The target was the Thermoproteus RNase P/RNase MRP subunit p29, or a domain of it: MSCWDLLGRRVKAVNCSHEAEGLVVGESREALYILRGARVALVPKRLCDFIDLDRAVLIKGIYLAGYRDVRLLSDRCLSLSEKGKGG

The starting design was a 90-residue minibinder: SHYESMLYLIDNAPEPEDILPDLQVFYQSLVSENPKSSKELEKLYNELMKKVNKIIKESKKKSKKEVKREFKKEFIKFYNESMKAIKKNQ

Structure prediction before any mutation:
Amino acid sequence: MSCWDLLGRRVKAVNCSHEAEGLVVGESREALYILRGARVALVPKRLCDFIDLDRAVLIKGIYLAGYRDVRLLSDRCLSLSEKGKGG
Amino acid sequence: SHYESMLYLIDNAPEPEDILPDLQVFYQSLVSENPKSSKELEKLYNELMKKVNKIIKESKKKSKKEVKREFKKEFIKFYNESMKAIKKNQ
């Protein structure tokens, strides 16, 4: 599971047959919505991997599956961003 | 393509209701690209959603494979009818 929030990031779909590069404008449990030009590409998370072009990071699509809120608000992700160490 | 993405999602989503937002995005993209056909596309989409909602409601009585097959059949029918409608307005 990835702590990466891709919303508003420029990404490129790779390791799949999709040719989508652009701004992430949304997601569902199973798909990432990438705006390329005037068209929104619907890219299955489980089929593709994604390069965050702003950070030069490869993110495996299978780790993005699931609802965005559950992914980003997990204890692991909250611990990395806000809470210090616990005993 | 959007069409190939939807076929993949129908075949591979854990539950059929998980892809309903994706189906809506697919429809919205289709209308956005074909505004002259928007009224007929809306009619076709409403017909599709009636059938998909029934498939989901009855899904507990069927295997997941059977549910996916029925969903896919209705989606393909919707897509083919939509392409015919778009072609008429070109």
């Amino acid at each position: 599971m990835s702590c990466w929030d891709l919303l508003g990031r420029r990404v490129k779909a790779v390791n799949c047959s999709h040719e989508a590069e652009g701004l992430v404008v949304g997601e569902s449990r199973e798909a990432l919505y990438i705006l390329r030009g005037a068209r929104v590409a619907l890219v299955p998370k489980r089929l593709c991997d994604f390069i965050d072009l702003d950070r030069a990071v490869l993110i495996k699509g299978i780790y993005l599956a699931g609802y965005r809120d559950v992914r980003l608000l997990s204890d692991r992700c909250l611990s990395l961003s806000e809470k210090g160490k616990g005993g | 393509s959007h069409y190939e993405s939807m076929l993949y999602l129908i075949d591979n989503a854990p539950e059929p209701e998980d892809i309903l937002p994706d189906l809506q995005v697919f429809y919205q993209s289709l209308v956005s690209e074909n505004p002259k056909s928007s009224k007929e596309l809306e009619k076709l989409y409403n017909e599709l959603m009636k059938k998909v909602n029934k498939i989901i409601k009855e899904s507990k009585k069927k295997s997941k494979k059977e549910v996916k097959r029925e969903f896919k059949k209705e989606f393909i029918k919707f897509y083919n009818e939509s392409m015919k409608a778009i072609k008429k307005n070109q």

The site centered on target strand residues Y33 and R39 to P44, beside a loop bearing S28, R29 and E30. From binder helix 1, H2 and S5 hydrogen-bonded to the target backbone at V40 and L42, respectively. From helix 2, D18 formed a salt bridge with target R29, and D22 hydrogen-bonded to target S28 and Y33. All structures and binding outcomes described here were computed, not measured.

Each candidate was compared with the incumbent, the best design so far. Given H2V+S5L, the binder was predicted to bind worse. Neither new side chain could form hydrogen bonds, and those to target H18, V40 and L42 disappeared. Binder L5 still lay against the target, but nonpolar contact apparently made a poor substitute.

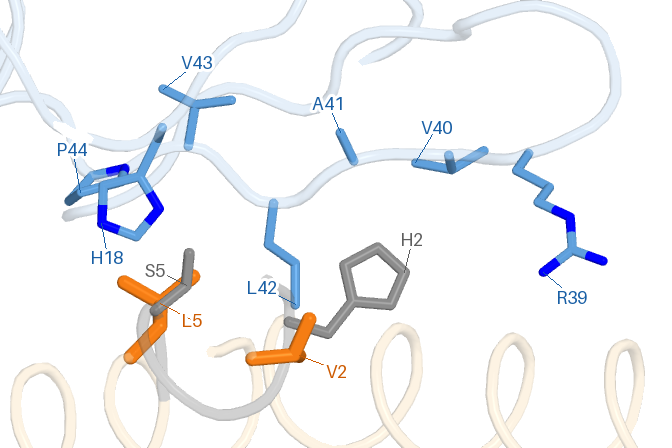
H2V+S5L near target H18, V40 and L42, with old side chains gray, new ones orange and target residues blue. These views use one predicted model apiece and draw its polar contacts as dashes; the text follows the consensus of the predictions, so the two can differ.

When the binder carried P14K, its predicted affinity rose. This loop position gave up contact with target E30 and placed a positive charge near target R29, which hardly explained a gain. The benefit may have been indirect, since binder L9 gained contact with target A31 and L42, and binder D18 hydrogen-bonded to target Y67. This candidate became the incumbent.

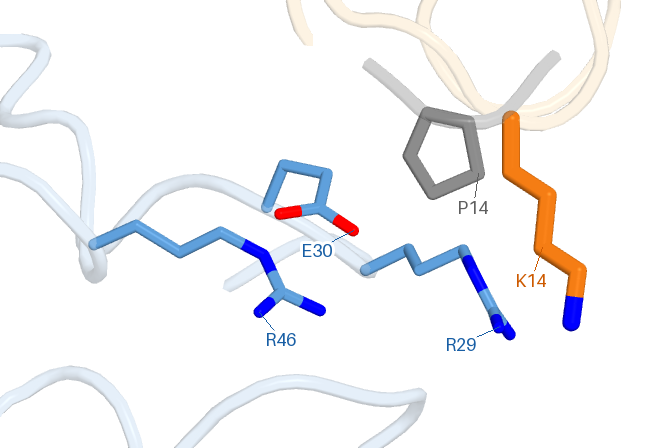
P14K near target R29, E30 and R46.

The L9P+V25L complex was modelled as far weaker than the incumbent's, with no reliable binding geometry. Binder L9 had rested against target E30, A31, L42 and P44, and binder V25 against target Y33. Proline lacks the amide hydrogen a helix needs and may have distorted helix 1, although the larger residue at 25 could also have contributed.

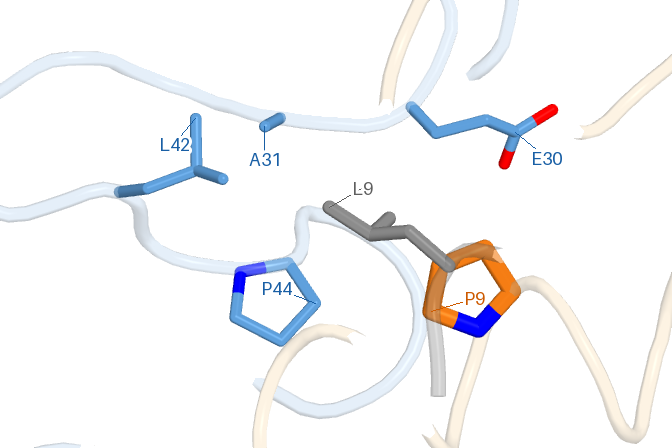
L9P with target E30, A31, L42 and P44.

Under D18E+D22F, computed affinity dropped sharply, and the binder could not be placed with confidence. Glutamate kept the charge facing target R29 but lengthened its reach, while phenylalanine removed the carboxylate that had bonded to target S28 and Y33. Either might have upset this polar patch.

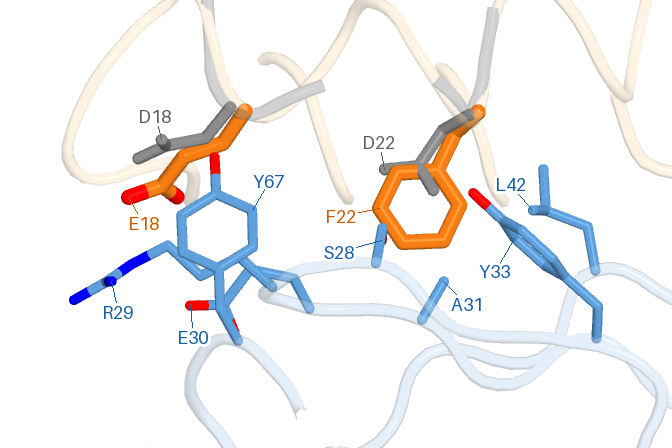
D18E+D22F laid onto the incumbent's pose, near target S28, R29, Y33 and Y67.

Given D22N+E33D, the binder was expected to bind far worse, and no dependable complex emerged. Asparagine kept the size of binder D22 but offered target S28 and Y33 a neutral amide, while aspartate shortened the side chain paired with target R39. Even conservative edits can disturb bonds that depend on charge and distance.

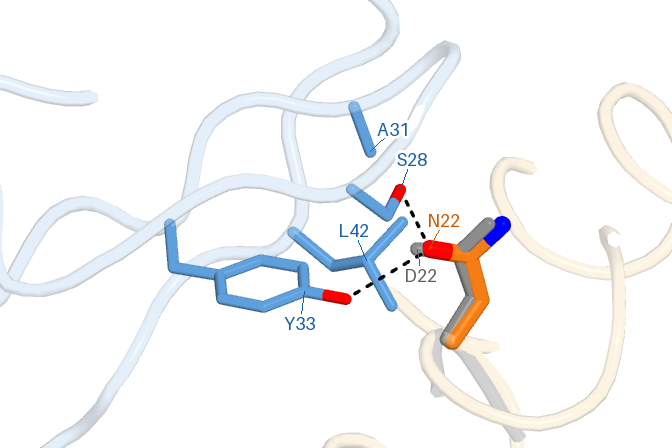
D22N with target S28, Y33 and L42.

When the binder carried D22L+S29A, predicted affinity fell steeply and its placement became uncertain. Binder S29 had only grazed target V40. The likelier cause was therefore leucine at 22, which resembles aspartate in shape but has no side-chain acceptor for the hydroxyls of target S28 and Y33.

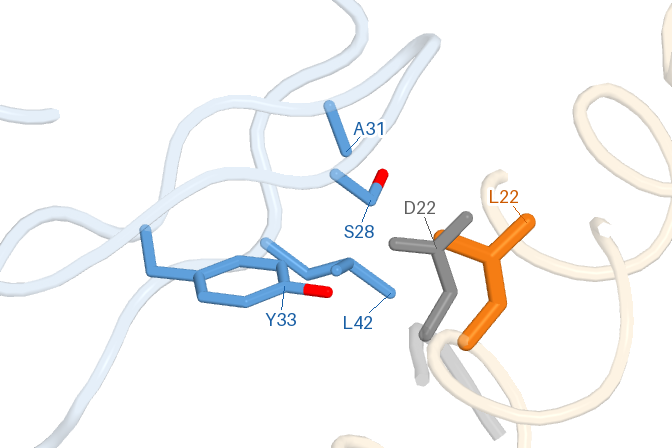
D22L overlaid on the incumbent's pose, near target S28 and Y33.

The V25A complex was modelled as less tight than the incumbent's. Alanine still touched target Y33, and hydrogen bonds appeared elsewhere, but binder L9 and D22 both lost contact with target L42. Removing valine's methyl groups probably loosened the local packing in this design.

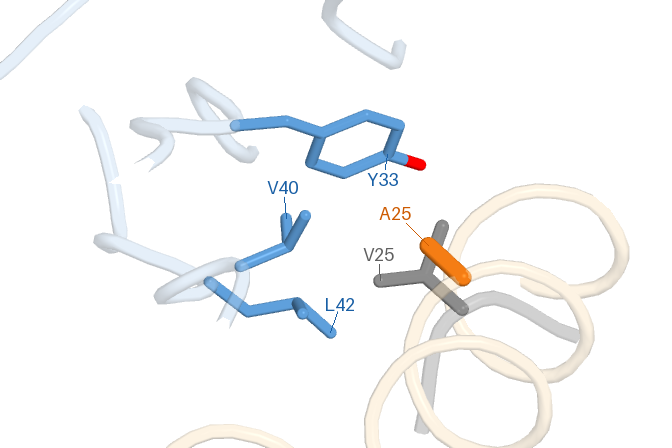
V25A beside target Y33, V40 and L42.

Under H2N+N46K, computed affinity went up, and both edits entered the incumbent. Binder N2 kept the bond to the backbone of target V40 and added one to that of L42. An amide both donates and accepts hydrogen bonds, which suits an exposed strand edge. Binder S29 also bonded to target V40, and binder S5 and M6 met target L42. Binder K46, in helix 3, made no lasting contact, so H2N seemed the likelier contributor, though it was not tested alone.

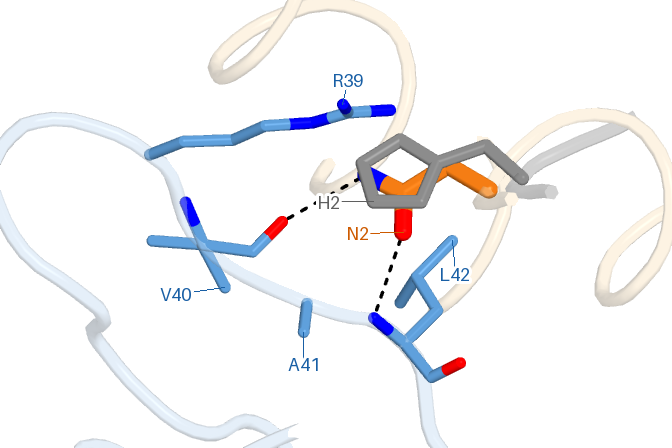
H2N along target R39 to L42.

Given N2W+P21F, the binder was predicted to bind far worse. Tryptophan lay against target R39 and L42, and phenylalanine against target Y33, but the bonds from binder N2 to the target backbone vanished. Binder S5 and M6 also lost contact with target L42. The added aromatic surface apparently could not repay these losses.

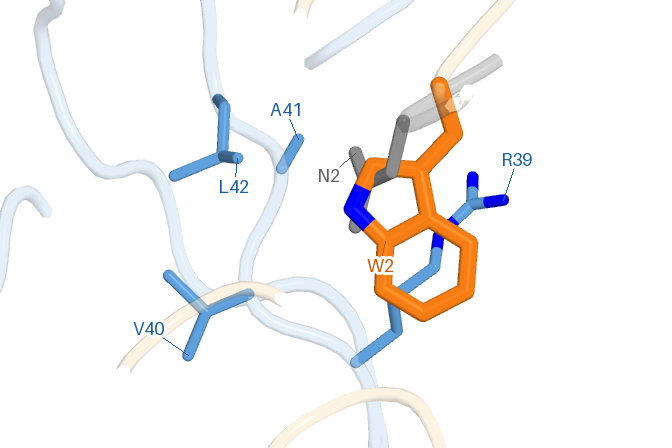
N2W along target R39 to L42.

When the binder carried L9F+D22A, its expected affinity fell greatly and it docked differently. Binder F9 now met target L7, G8, L23 and V25, and binder A22 also touched target V25. The bonds from position 22 to target S28 and Y33 were gone, so the new contacts probably reflected a loss of anchoring at the original site.

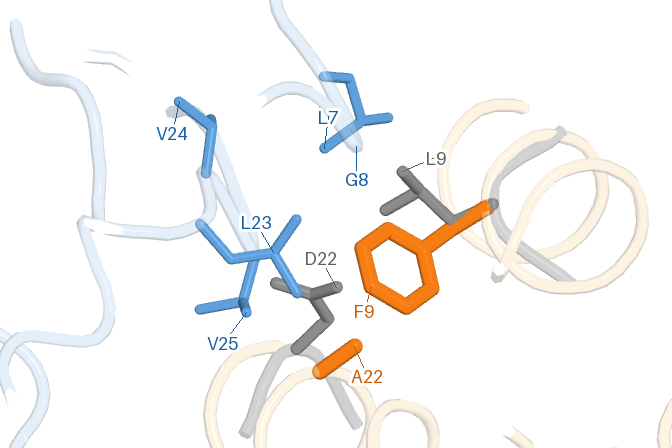
L9F+D22A, with the old binder laid onto the new pose, near target L7, G8, L23 and V25.

The S29W+E33W complex was modelled as weaker than the incumbent's. Binder W33 preserved contact with target R39, but binder W29 merely brushed the surface and lost serine's bond to the backbone of target V40. A small hydroxyl seemed to suit that strand better than a bulky ring.

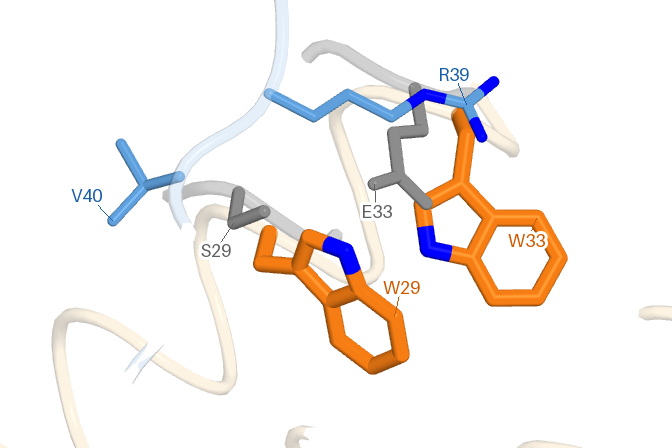
S29W+E33W beside target R39 and V40.

Under N2L+D22V, computed affinity went far down, leaving no trustworthy pose. The edits removed the polar groups that had held the target backbone at V40 and L42 and the target side chains S28 and Y33, plausibly releasing both binder helices at once.

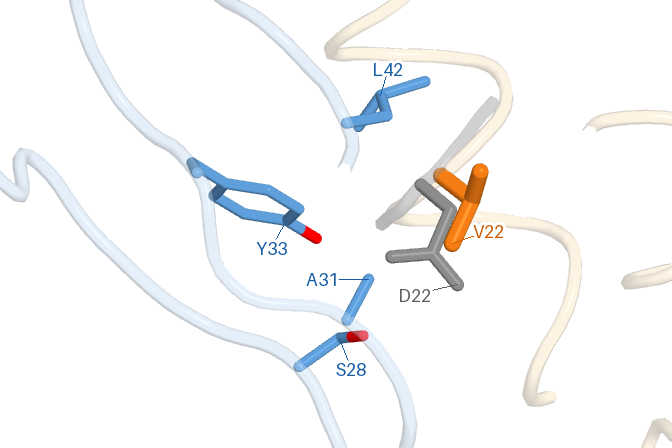
D22V laid onto the incumbent's pose, near target S28, Y33 and L42.

Given V25A+F26L, the binder was predicted to bind better, and the pair was carried forward. Binder A25 retained contact with target Y33, as did binder L26 with target L42. New hydrogen bonds joined binder N2 to target R39 and the backbone of binder P21 to target Y33, suggesting that the smaller pair let the binder settle more favorably. V25A alone had been unfavorable, but in an incumbent lacking H2N+N46K, so the reversal could not be credited to F26L alone.

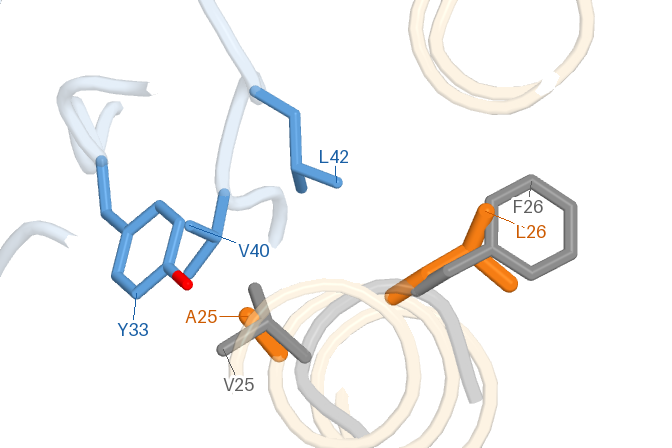
V25A+F26L beside target Y33, V40 and L42.

When the binder carried N2D+E66K, predicted affinity fell sharply. Binder D2 formed a salt bridge with target R39 and still bonded to the backbone of target L42, but lost the bond to target V40, probably because a carboxylate cannot donate a hydrogen bond. Binder position 66 had no persistent target contact before or after, though an indirect effect remained possible.

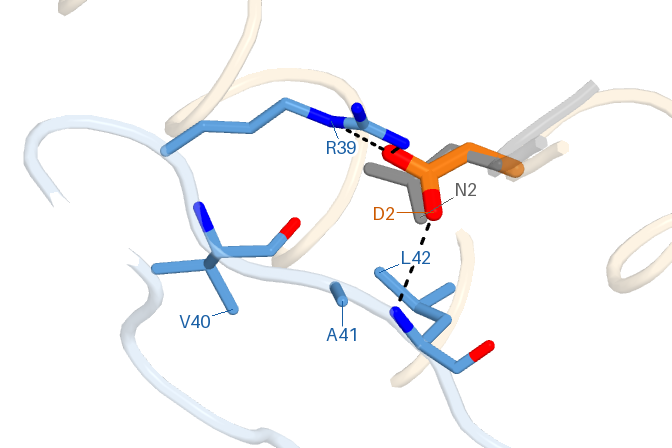
N2D with target R39, V40 and L42.

The L9R+D22I complex was modelled as much weaker than the incumbent's, and its arrangement was unresolved. Arginine put a long, charged chain where leucine had met target E30 and A31. Any attraction to that glutamate was evidently insufficient in a candidate that also lacked the carboxylate facing target S28 and Y33.

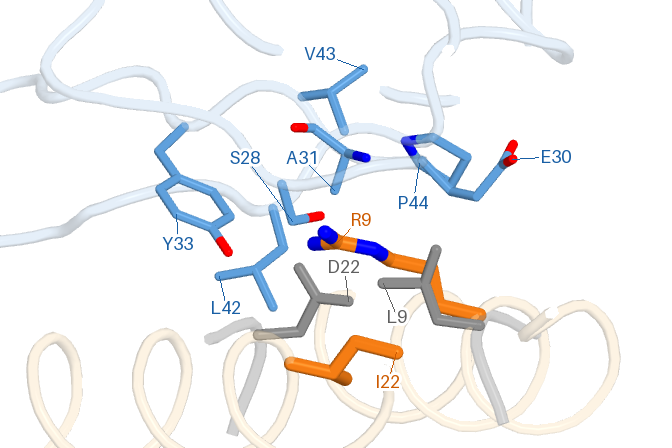
L9R+D22I overlaid on the incumbent's pose, near target S28, E30, A31 and Y33.

Under D22Y, computed affinity dropped steeply, and no convincing pose remained. This single edit isolated binder position 22. Tyrosine can form hydrogen bonds, but its hydroxyl sits at the far end of a large ring. Target S28 and Y33 appeared to favor a short, charged acceptor, consistent with every other replacement tried there.

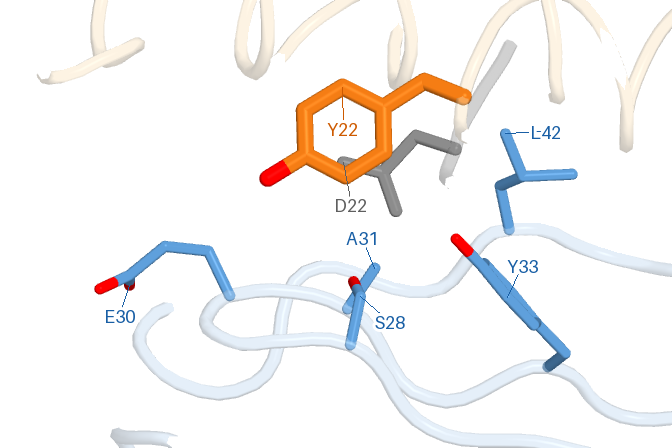
D22Y with target S28, E30 and Y33.

Given S29N+S32D, the binder was expected to bind far worse. The serines had bonded to the target backbone at V40 and A38, respectively, and neither replacement did so. Binder E33 gained a salt bridge with target R39, while binder N2 lost its bond to that residue. Polarity alone seemed inadequate without serine's short reach.

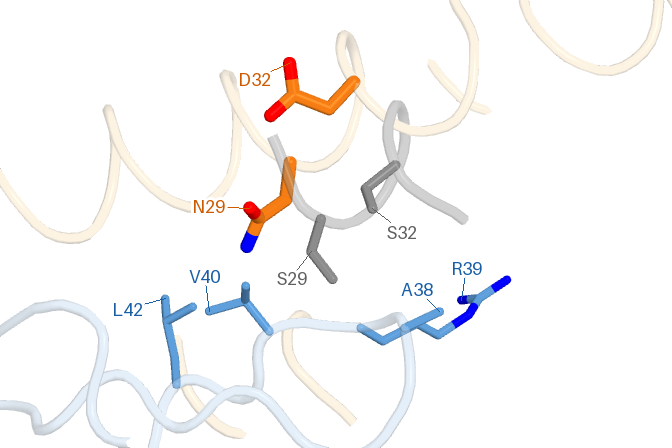
S29N+S32D beside target A38, R39 and V40.

When the binder carried S1L+L9A, predicted affinity fell greatly and the docking became unreliable. Binder S1 had only skimmed target R39, whereas binder L9 had packed against target E30 and A31. Loss of that leucine's bulk was the more plausible cause, although the edits were not separated.

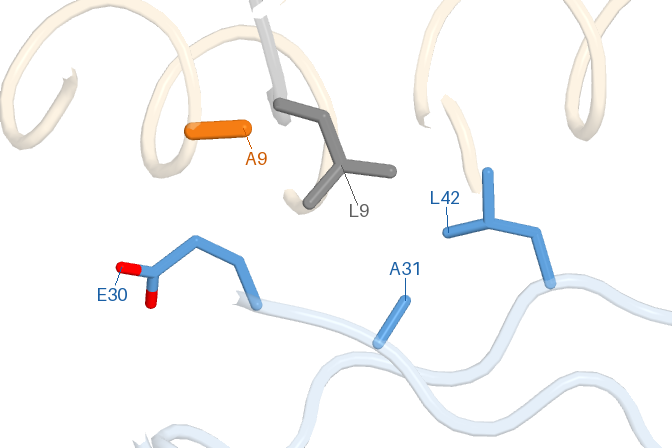
L9A with target E30, A31 and L42.

The N2Q+P21M complex was modelled as less tight than the incumbent's. Glutamine kept the bond to target V40 but lost those to target R39 and L42, suggesting that its extra methylene misplaced the amide. Methionine added contact with target S28 and Y67, while binder D18 lost its packing against target Y67, and binder L26 against target L42.

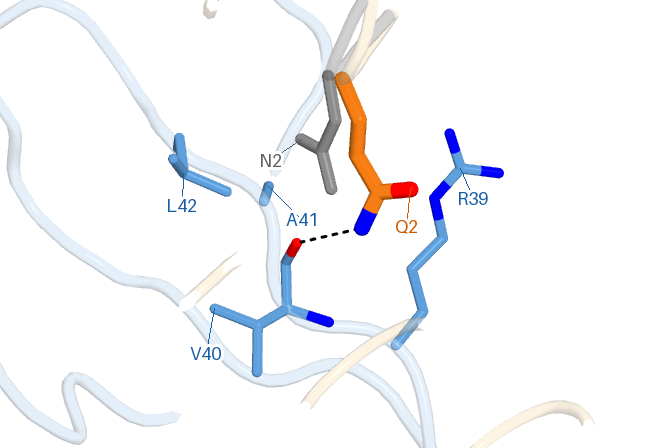
N2Q along target R39 to L42.

The best design combined H2N+P14K+V25A+F26L+N46K and was predicted to bind far better than the start, with a confidently modelled interface: SNYESMLYLIDNAKEPEDILPDLQALYQSLVSENPKSSKELEKLYKELMKKVNKIIKESKKKSKKEVKREFKKEFIKFYNESMKAIKKNQ

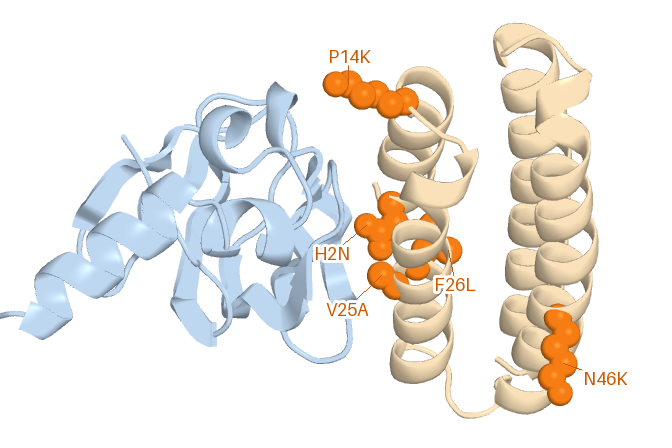
The whole final complex, with the target pale blue, the binder pale orange and side chains that differ from the start as orange spheres.

The predictions favored short polar side chains matched closely to the target. On the binder, these were asparagine at 2 for the backbone of target V40 and L42, serines at 5, 29 and 32 for the backbone of target L42, V40 and A38, and aspartate at 22 for target S28 and Y33. Binder D18 supplied a complementary charge to target R29, and lysine was preferred to proline at binder position 14 for less evident reasons.

Around these bonds, the favored packing came from binder Y8 against target P44 and L47, binder L9 against target E30 and A31, and the compact binder pair A25 and L26 against target Y33 and L42. The predictions argued against replacing binder D22 or L9, exchanging the backbone-binding residues for hydrophobic bulk, or trading their hydrogen bonds for a salt bridge to target R39. Because most edits came in pairs, this overall pattern was better supported than most of the individual assignments.